Biochemist: The target is a 10 kDa chaperonin from Planctomycetota: MGTSSSNKSQIEVVEPIGSRVLIRKDEDKKITKVGIHLPDKIEIPTITGRIVSISAQVDRDEDYPIRQYDRVLFNPKHGVPVDFEGDNRLFVIPVEDVVAVFRRES

The starting binder is this antibody Fv: VH: DVQLQQSGAELVRPGASVKLSCKASGYNLKYVLEHWVKQTPVHGLEWIGAIVFYNGRTAYSQKFKGKATKTADKSSSTAYMELRSLTSEDSAVYYCTIRDLLIDYYNYWGQGTLVTVSS VL: DIVMTQSPKSMSMSVGERVTLSCKASENVGYSLSWYQQKPEQSPKLLIYGADKRHTGVPDRFTGSGSATDFTLTLSSVQAEDLADYYCGQDFDIPLTFGAGTKLELK

The two are predicted to dock like this:
Amino acid sequence: MGTSSSNKSQIEVVEPIGSRVLIRKDEDKKITKVGIHLPDKIEIPTITGRIVSISAQVDRDEDYPIRQYDRVLFNPKHGVPVDFEGDNRLFVIPVEDVVAVFRRES
Amino acid sequence: DVQLQQSGAELVRPGASVKLSCKASGYNLKYVLEHWVKQTPVHGLEWIGAIVFYNGRTAYSQKFKGKATKTADKSSSTAYMELRSLTSEDSAVYYCTIRDLLIDYYNYWGQGTLVTVSS
Amino acid sequence: DIVMTQSPKSMSMSVGERVTLSCKASENVGYSLSWYQQKPEQSPKLLIYGADKRHTGVPDRFTGSGSATDFTLTLSSVQAEDLADYYCGQDFDIPLTFGAGTKLELK
């Protein structure tokens, strides 16, 4: 059953549900700047990316200080990959695995 | 087809304000990041700022902080940029351009709006 | 701010020649590099995104390459309609920044 090339362009939205966010991870590169240090015995692999979408549940909760377009540091361990139009950098991530937000004052 | 229609040319006096518009059609704006870019012969292409269409969040270049204000109206699919306290340095062509956070290759530019500030 | 440096500033050529344009970033931008074409009195148009991916409708004579800080745009065989200004721009970090452009002219 081939869905590989024909119908992905018909999907107009990808919505995370529950306590989740959709992230596009940055390309694999050696320029990731990690601004947060974790406890000494825990070596969580973290990577950077950009928030594409936030579930309705996360969006309603003002205790989560993340918004669409935020650049974030996140733990990919529980991420669910989303293959959208051949894009292999999209992941649905539990919001608790978003570790930090990088912000610029505007 | 996707189309970004910008408002018409402006001839304004120093000290005035101008509000430029950029209307998108033919596309779902849920994931759209809308940017404005200034073009002059002297400085080339300069990024002014952006707005996340869906939630109204903005970011500005430090150079244009205080000069430019971006807003968006989801119901009319239109984003706006107001330039205030105009001087001759603000004379330029201003482009709106969009990127899509979900669809990585999506990028379109409006036709440009000429702003001329004359004494 | 990430500075984008393009070379050459201008280039004169004959139809059918191979052209290579350079764009260098002052910081590693990964693959977050786009190339734009701008013809006189027109807005910029996206040619290449993600350093090496052609935008819809772009002829395959346009090839982008590079990563990190060094990028090139190659036209394998220049056509008359390719005469324009070419800009690179990074969207890795804000503020977004562009090179000063390369003007491609006919001899």

How does it sit?

Structural biologist: Heavy-chain CDR-H3 lies centrally, with HC Leu101 and HC Leu102 against a hydrophobic patch around target Val52, and HC Asp104 paired with target Arg89. The light chain reaches target Glu27 and Arg104. Every structure and outcome here is computed by a model, not measured. Numbering is sequential along each chain, and residues without HC or LC belong to the target.

Biochemist: Does HC Asn28Asp loosen the hold on the target?

Structural biologist: Yes, the predicted hold is reduced. This CDR-H1 asparagine only grazes Glu12 and Val13, and the mutant has no reliable pose. A new negative charge near Glu12 may be unwelcome.

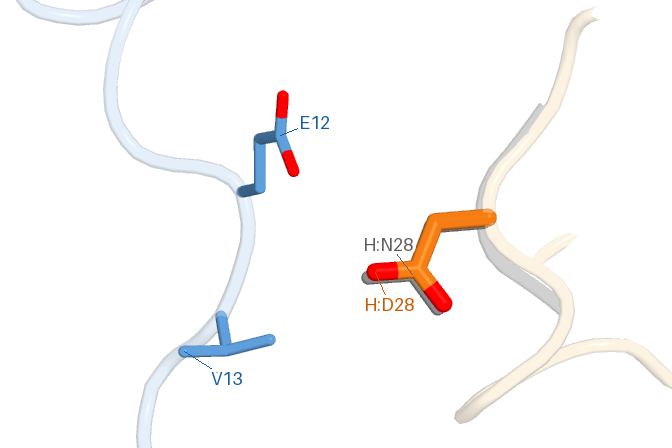
HC Asn28Asp overlaid on the earlier pose near Glu12 and Val13, with the old side chain gray, the new one orange and target residues blue. The close-ups each come from a single predicted structure, whose polar contacts are dashed; the text follows the consensus of the predictions, so the two can differ.

Biochemist: Would HC Leu33Pro be a stronger or weaker candidate?

Structural biologist: Weaker, the prediction suggests. The leucine rests against Tyr69, while the mutant cannot be placed with confidence. Proline might remove that packing or distort CDR-H1.

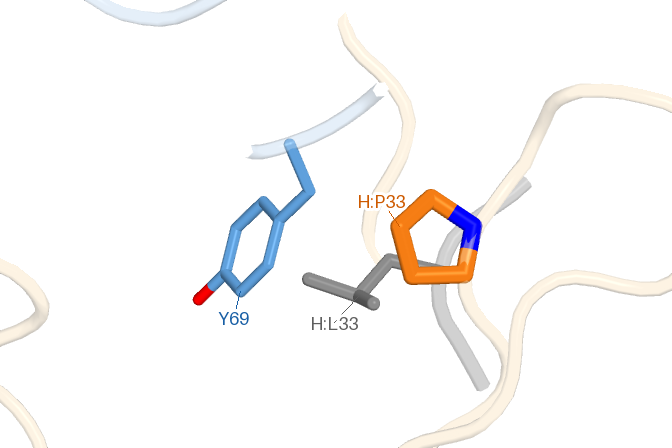
HC Leu33Pro overlaid on the earlier pose beside Tyr69.

Biochemist: Up, down or flat for HC Tyr31Arg/Tyr105Phe?

Structural biologist: Flat, as modelled, though the pose shifts. HC Tyr31 touches Val13 and Val52 and hydrogen-bonds to the Val14 backbone; arginine instead meets Phe84 and forms a salt bridge with Glu85. Phenylalanine lacks the hydroxyl that links HC Tyr105 to Glu85. Gains and losses may cancel.

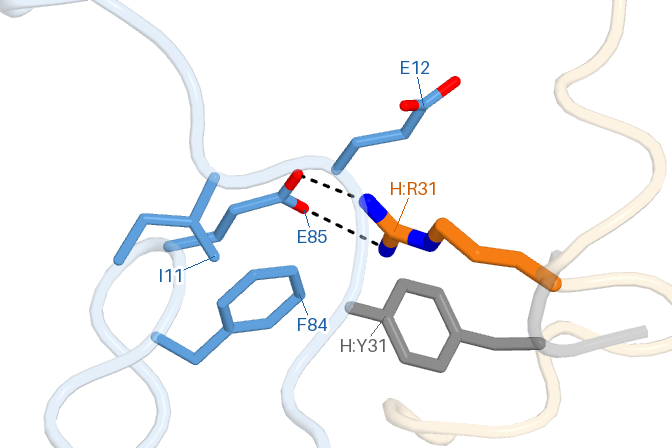
HC Tyr31Arg near Phe84 and Glu85, with the old binder overlaid on the new pose.

Biochemist: Which describes HC Ile103Arg, a stronger or weaker binder than the starting design?

Structural biologist: A stronger one, by prediction, and it becomes the current lead. The CDR-H3 isoleucine packs against Phe84. Arginine keeps that contact and adds a salt bridge to Glu85, so its long, charge-tipped chain seems to suit an aromatic ring beside an acid.

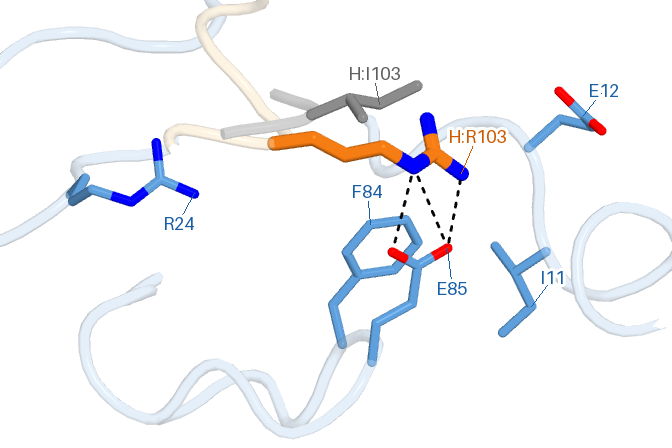
HC Ile103Arg with Glu12, Phe84 and Glu85.

Biochemist: Is binding diminished in HC Arg103Trp/Asp104Ile?

Structural biologist: Yes, predicted binding falls sharply, and the pose moves. Tryptophan spreads over Gln10, Ile11, Glu12 and Phe84 but cannot pair charges with Glu85. Isoleucine gives up the aspartate's salt bridges to Arg24 and Arg89. Extra packing apparently cannot replace those charges, though the two mutations' effects are inseparable.

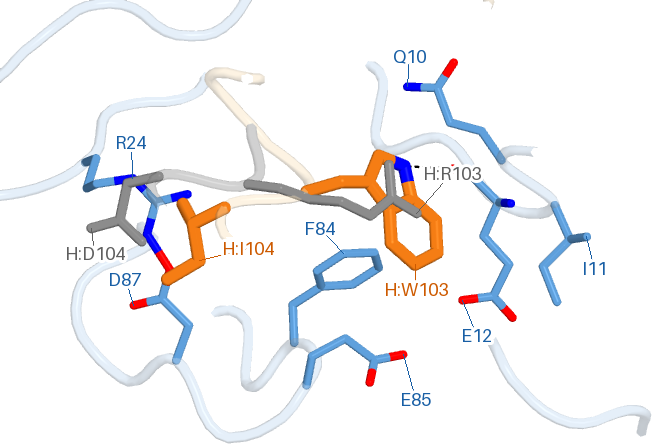
HC Arg103Trp/Asp104Ile with Glu12, Arg24, Phe84 and Glu85.

Biochemist: Suppose we introduce HC Tyr31Phe/LC Asn28Val. What happens?

Structural biologist: Probably little change in computed binding, so the lead stays. Phenylalanine loses the tyrosine's hydrogen bonds to Val14 and Glu15 but packs against Val13, Glu15, Val52 and Ser53, perhaps compensating. Neither residue at LC 28 makes lasting contact.

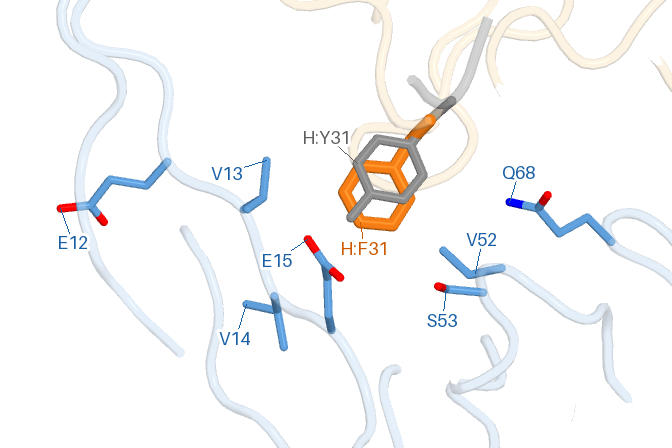
HC Tyr31Phe among Val13, Val14, Glu15, Val52 and Ser53.

Biochemist: Does HC Leu101Asp/Asp104Glu/LC Tyr31Lys weaken the hold?

Structural biologist: Yes, the modelled hold weakens. HC Asp101 gains a salt bridge to Arg50 but puts charge against hydrophobic Val52. HC Glu104 keeps Arg24 and loses Arg89. LC Lys31 only brushes Glu27, whereas the tyrosine lies along Glu27, Lys29 and Lys30. Any of these could contribute.

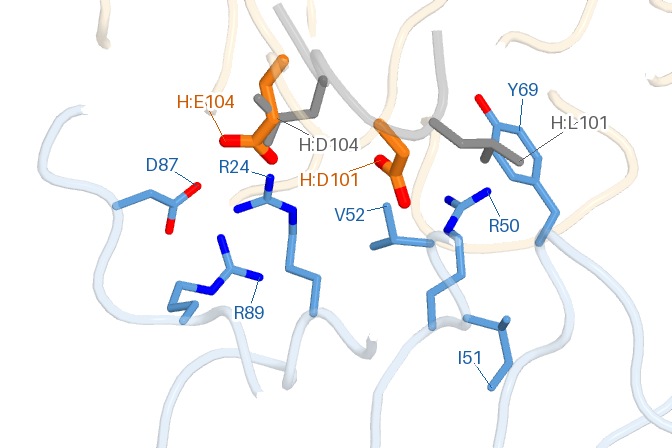
HC Leu101Asp/Asp104Glu with Arg24, Arg50, Val52 and Arg89.

Biochemist: Is HC Asp104Gln alone a stronger or weaker candidate?

Structural biologist: Weaker, according to the model. Glutamine still lies against Arg24 but forms no salt bridge with it or Arg89. Pairing with these arginines seems to outweigh the aspartate's uncomfortable closeness to Asp87.

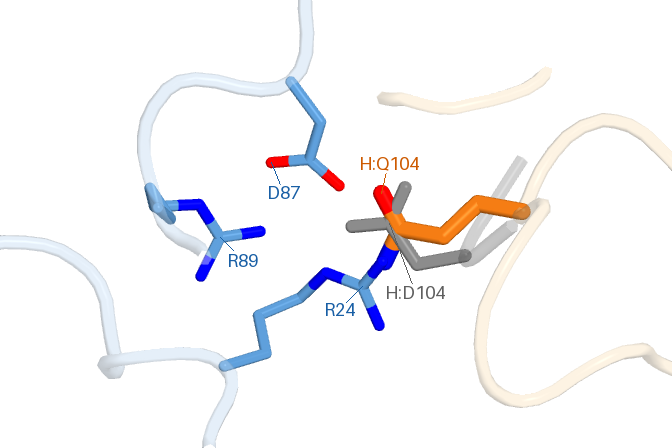
HC Asp104Gln with Arg24, Asp87 and Arg89.

Biochemist: Up, down or flat for HC Tyr31His/LC Ser32Tyr?

Structural biologist: Up, in the prediction, and both mutations enter the lead. Histidine preserves the hydrogen bonds to Val14 and Glu15, while losing contact with Val52. In CDR-L1, the serine has no stable partner, whereas tyrosine reaches Asp26, packing against it and hydrogen-bonding. That added reach is a plausible reason, but neither mutation is tested alone.

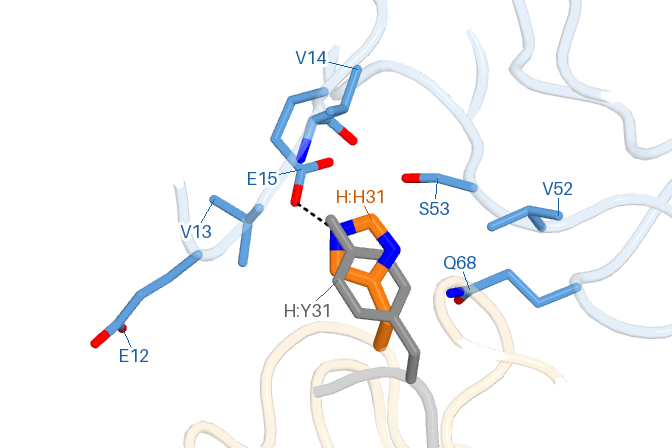
HC Tyr31His with Val13, Val14, Glu15 and Val52.

Biochemist: Is HC Arg57His/LC Asp93Ser/Ile94Leu stronger or weaker than the current lead?

Structural biologist: Stronger, as computed, so all three are carried forward. In CDR-H2, histidine trades a salt bridge with Asp59 for a hydrogen bond and packs against Arg67, where a less positive residue may fit better. In CDR-L3, serine likewise replaces a salt bridge to Arg104 with a hydrogen bond, and leucine keeps the Tyr69 contact. These contacts don't clearly explain the gain.

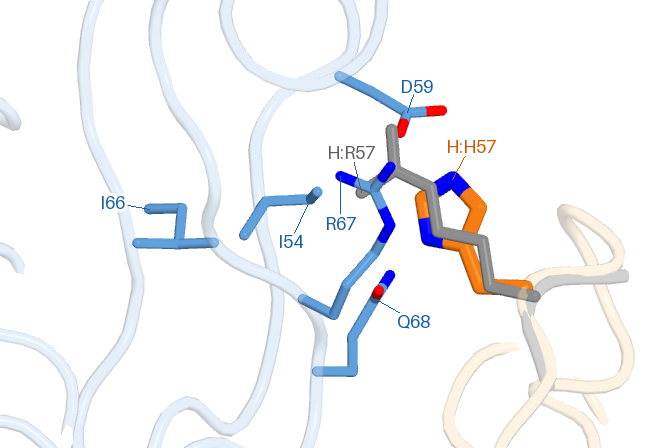
HC Arg57His with Asp59 and Arg67.

Biochemist: Is binding diminished in HC Lys30Ala/Val52Ser?

Structural biologist: No, predicted binding is about the same, and neither mutation is kept. Alanine gives up most of the lysine's packing on Val13 and Glu15. Serine hydrogen-bonds to Gln68, which the valine packs against. Nearby, HC Tyr54 gains contacts while HC Asn55 loses its bond to Gln68, possibly an even exchange.

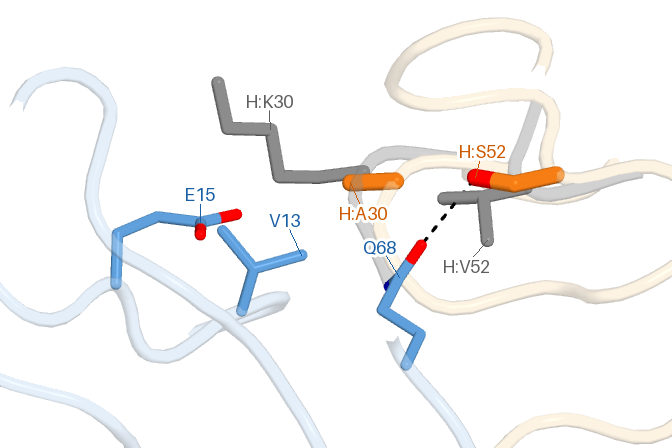
HC Lys30Ala/Val52Ser with Val13, Glu15 and Gln68.

Biochemist: Suppose we pair HC Val52Ser with LC Asp52Tyr?

Structural biologist: Little change is expected, and the lead stands. Serine again bonds to Gln68, with a similar rearrangement nearby. In CDR-L2, tyrosine exchanges the aspartate's salt bridge with Lys29 for packing and a hydrogen bond with Glu27.

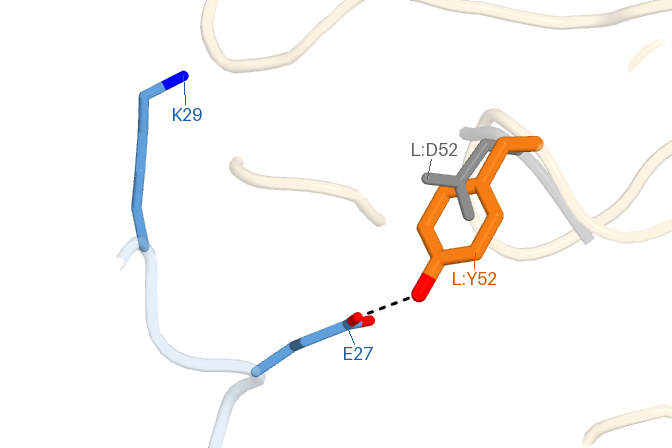
LC Asp52Tyr with Glu27 and Lys29.

Biochemist: Does HC Tyr54Lys/LC Asp52Tyr reduce the hold?

Structural biologist: No, the modelled hold is essentially unaffected, so neither is adopted. HC Tyr54 has no consistent partner in the lead; lysine finds a salt bridge to Glu15 and a hydrogen bond to the Ile54 backbone. LC Tyr52 again trades Lys29 for Glu27. New polar contacts need not help, perhaps because water competes for them.

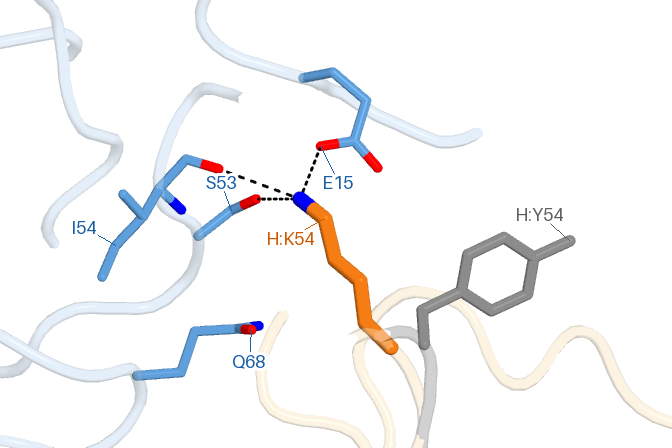
HC Tyr54Lys with Glu15 and Ile54.

Biochemist: Would HC Leu101Pro/LC Tyr31Phe/Tyr32Pro be a stronger or weaker candidate?

Structural biologist: Much weaker, the model suggests. HC Pro101 still touches Val52 and Tyr69 but, lacking an amide hydrogen, loses the backbone bond to Arg24. Neighbouring HC Leu102 loses Val13 and Val14. LC Pro32 abandons Asp26, while LC Phe31 retains the tyrosine's packing. The prolines are the likelier causes, though neither is isolated.

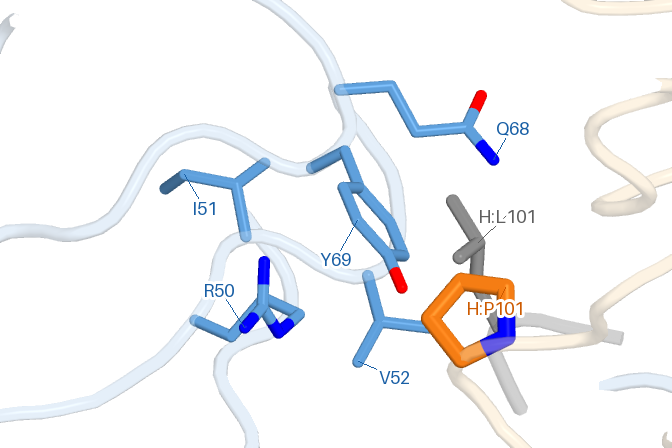
HC Leu101Pro with Val52, Gln68 and Tyr69.

Biochemist: Up, down or flat for LC Asp52Tyr alone?

Structural biologist: Flat, by prediction, so the aspartate stays. Losing Lys29 and gaining Glu27 looks like an even trade. That suggests its earlier partners, HC Val52Ser and HC Tyr54Lys, are roughly neutral too.

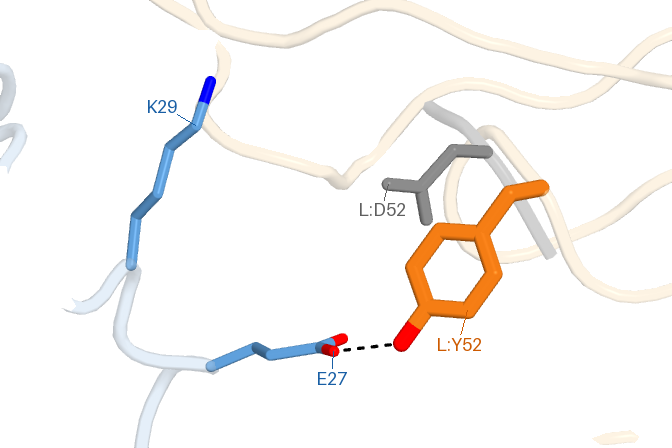
LC Asp52Tyr beside Glu27 and Lys29.

Biochemist: Is HC Leu101Val/Leu102Ile/LC Phe92Trp stronger or weaker than the current lead?

Structural biologist: Weaker, as modelled. HC Val101 keeps the leucine's partners, HC Ile102 swaps Val13 for Leu90, and LC Trp92 retains Arg50 and Arg71. So little changes that the contacts don't explain the drop. Branching next to the backbone might fit CDR-H3 less well.

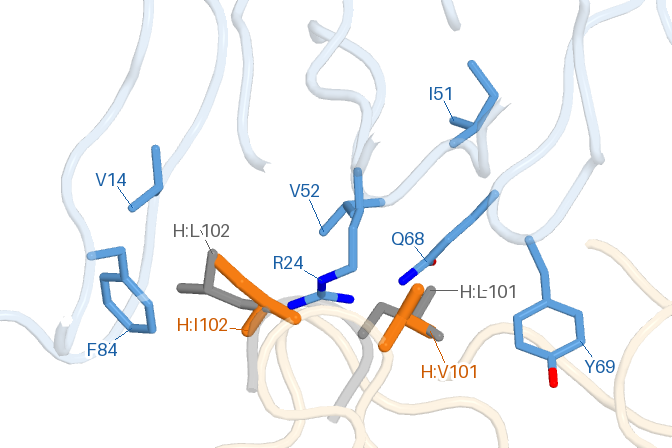
HC Leu101Val/Leu102Ile with Val14, Arg24, Val52, Tyr69 and Phe84.

Biochemist: Which design comes out best overall?

Structural biologist: The one carrying HC Tyr31His/Arg57His/Ile103Arg and LC Ser32Tyr/Asp93Ser/Ile94Leu. It is predicted to bind far better than the start, with a confidently modelled interface.

Its sequence is: VH: DVQLQQSGAELVRPGASVKLSCKASGYNLKHVLEHWVKQTPVHGLEWIGAIVFYNGHTAYSQKFKGKATKTADKSSSTAYMELRSLTSEDSAVYYCTIRDLLRDYYNYWGQGTLVTVSS VL: DIVMTQSPKSMSMSVGERVTLSCKASENVGYYLSWYQQKPEQSPKLLIYGADKRHTGVPDRFTGSGSATDFTLTLSSVQAEDLADYYCGQDFSLPLTFGAGTKLELK

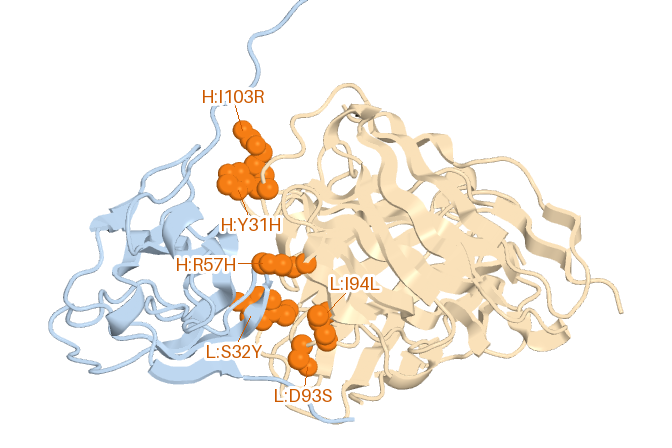
The final complex, with the target pale blue, the binder pale orange and side chains differing from the start as orange spheres.

Biochemist: What does this target want from a binder?

Structural biologist: The predictions favor a CDR-H3 with leucines at HC 101 and 102, covering Val52, Tyr69 and Phe84 while their backbone bonds to Arg24. Beside them, the clearest preferences are arginine at HC 103 for Phe84 and Glu85, and aspartate at HC 104 for Arg24 and Arg89.

Around that core, they favor leucine at HC 33 against Tyr69 and tyrosines at LC 31 and 32 along the Asp26 to Lys29 loop. Histidines at HC 31 and 57, serine at LC 93 and leucine at LC 94 also belong to improved mutants, though the evidence comes only from combinations. HC 52, HC 54 and LC 52 appear tolerant.

The predictions argue against neutralizing HC 104, placing aspartate at HC 28 or proline at HC 33, and, less certainly, putting proline at HC 101 or LC 32 or replacing the central leucines.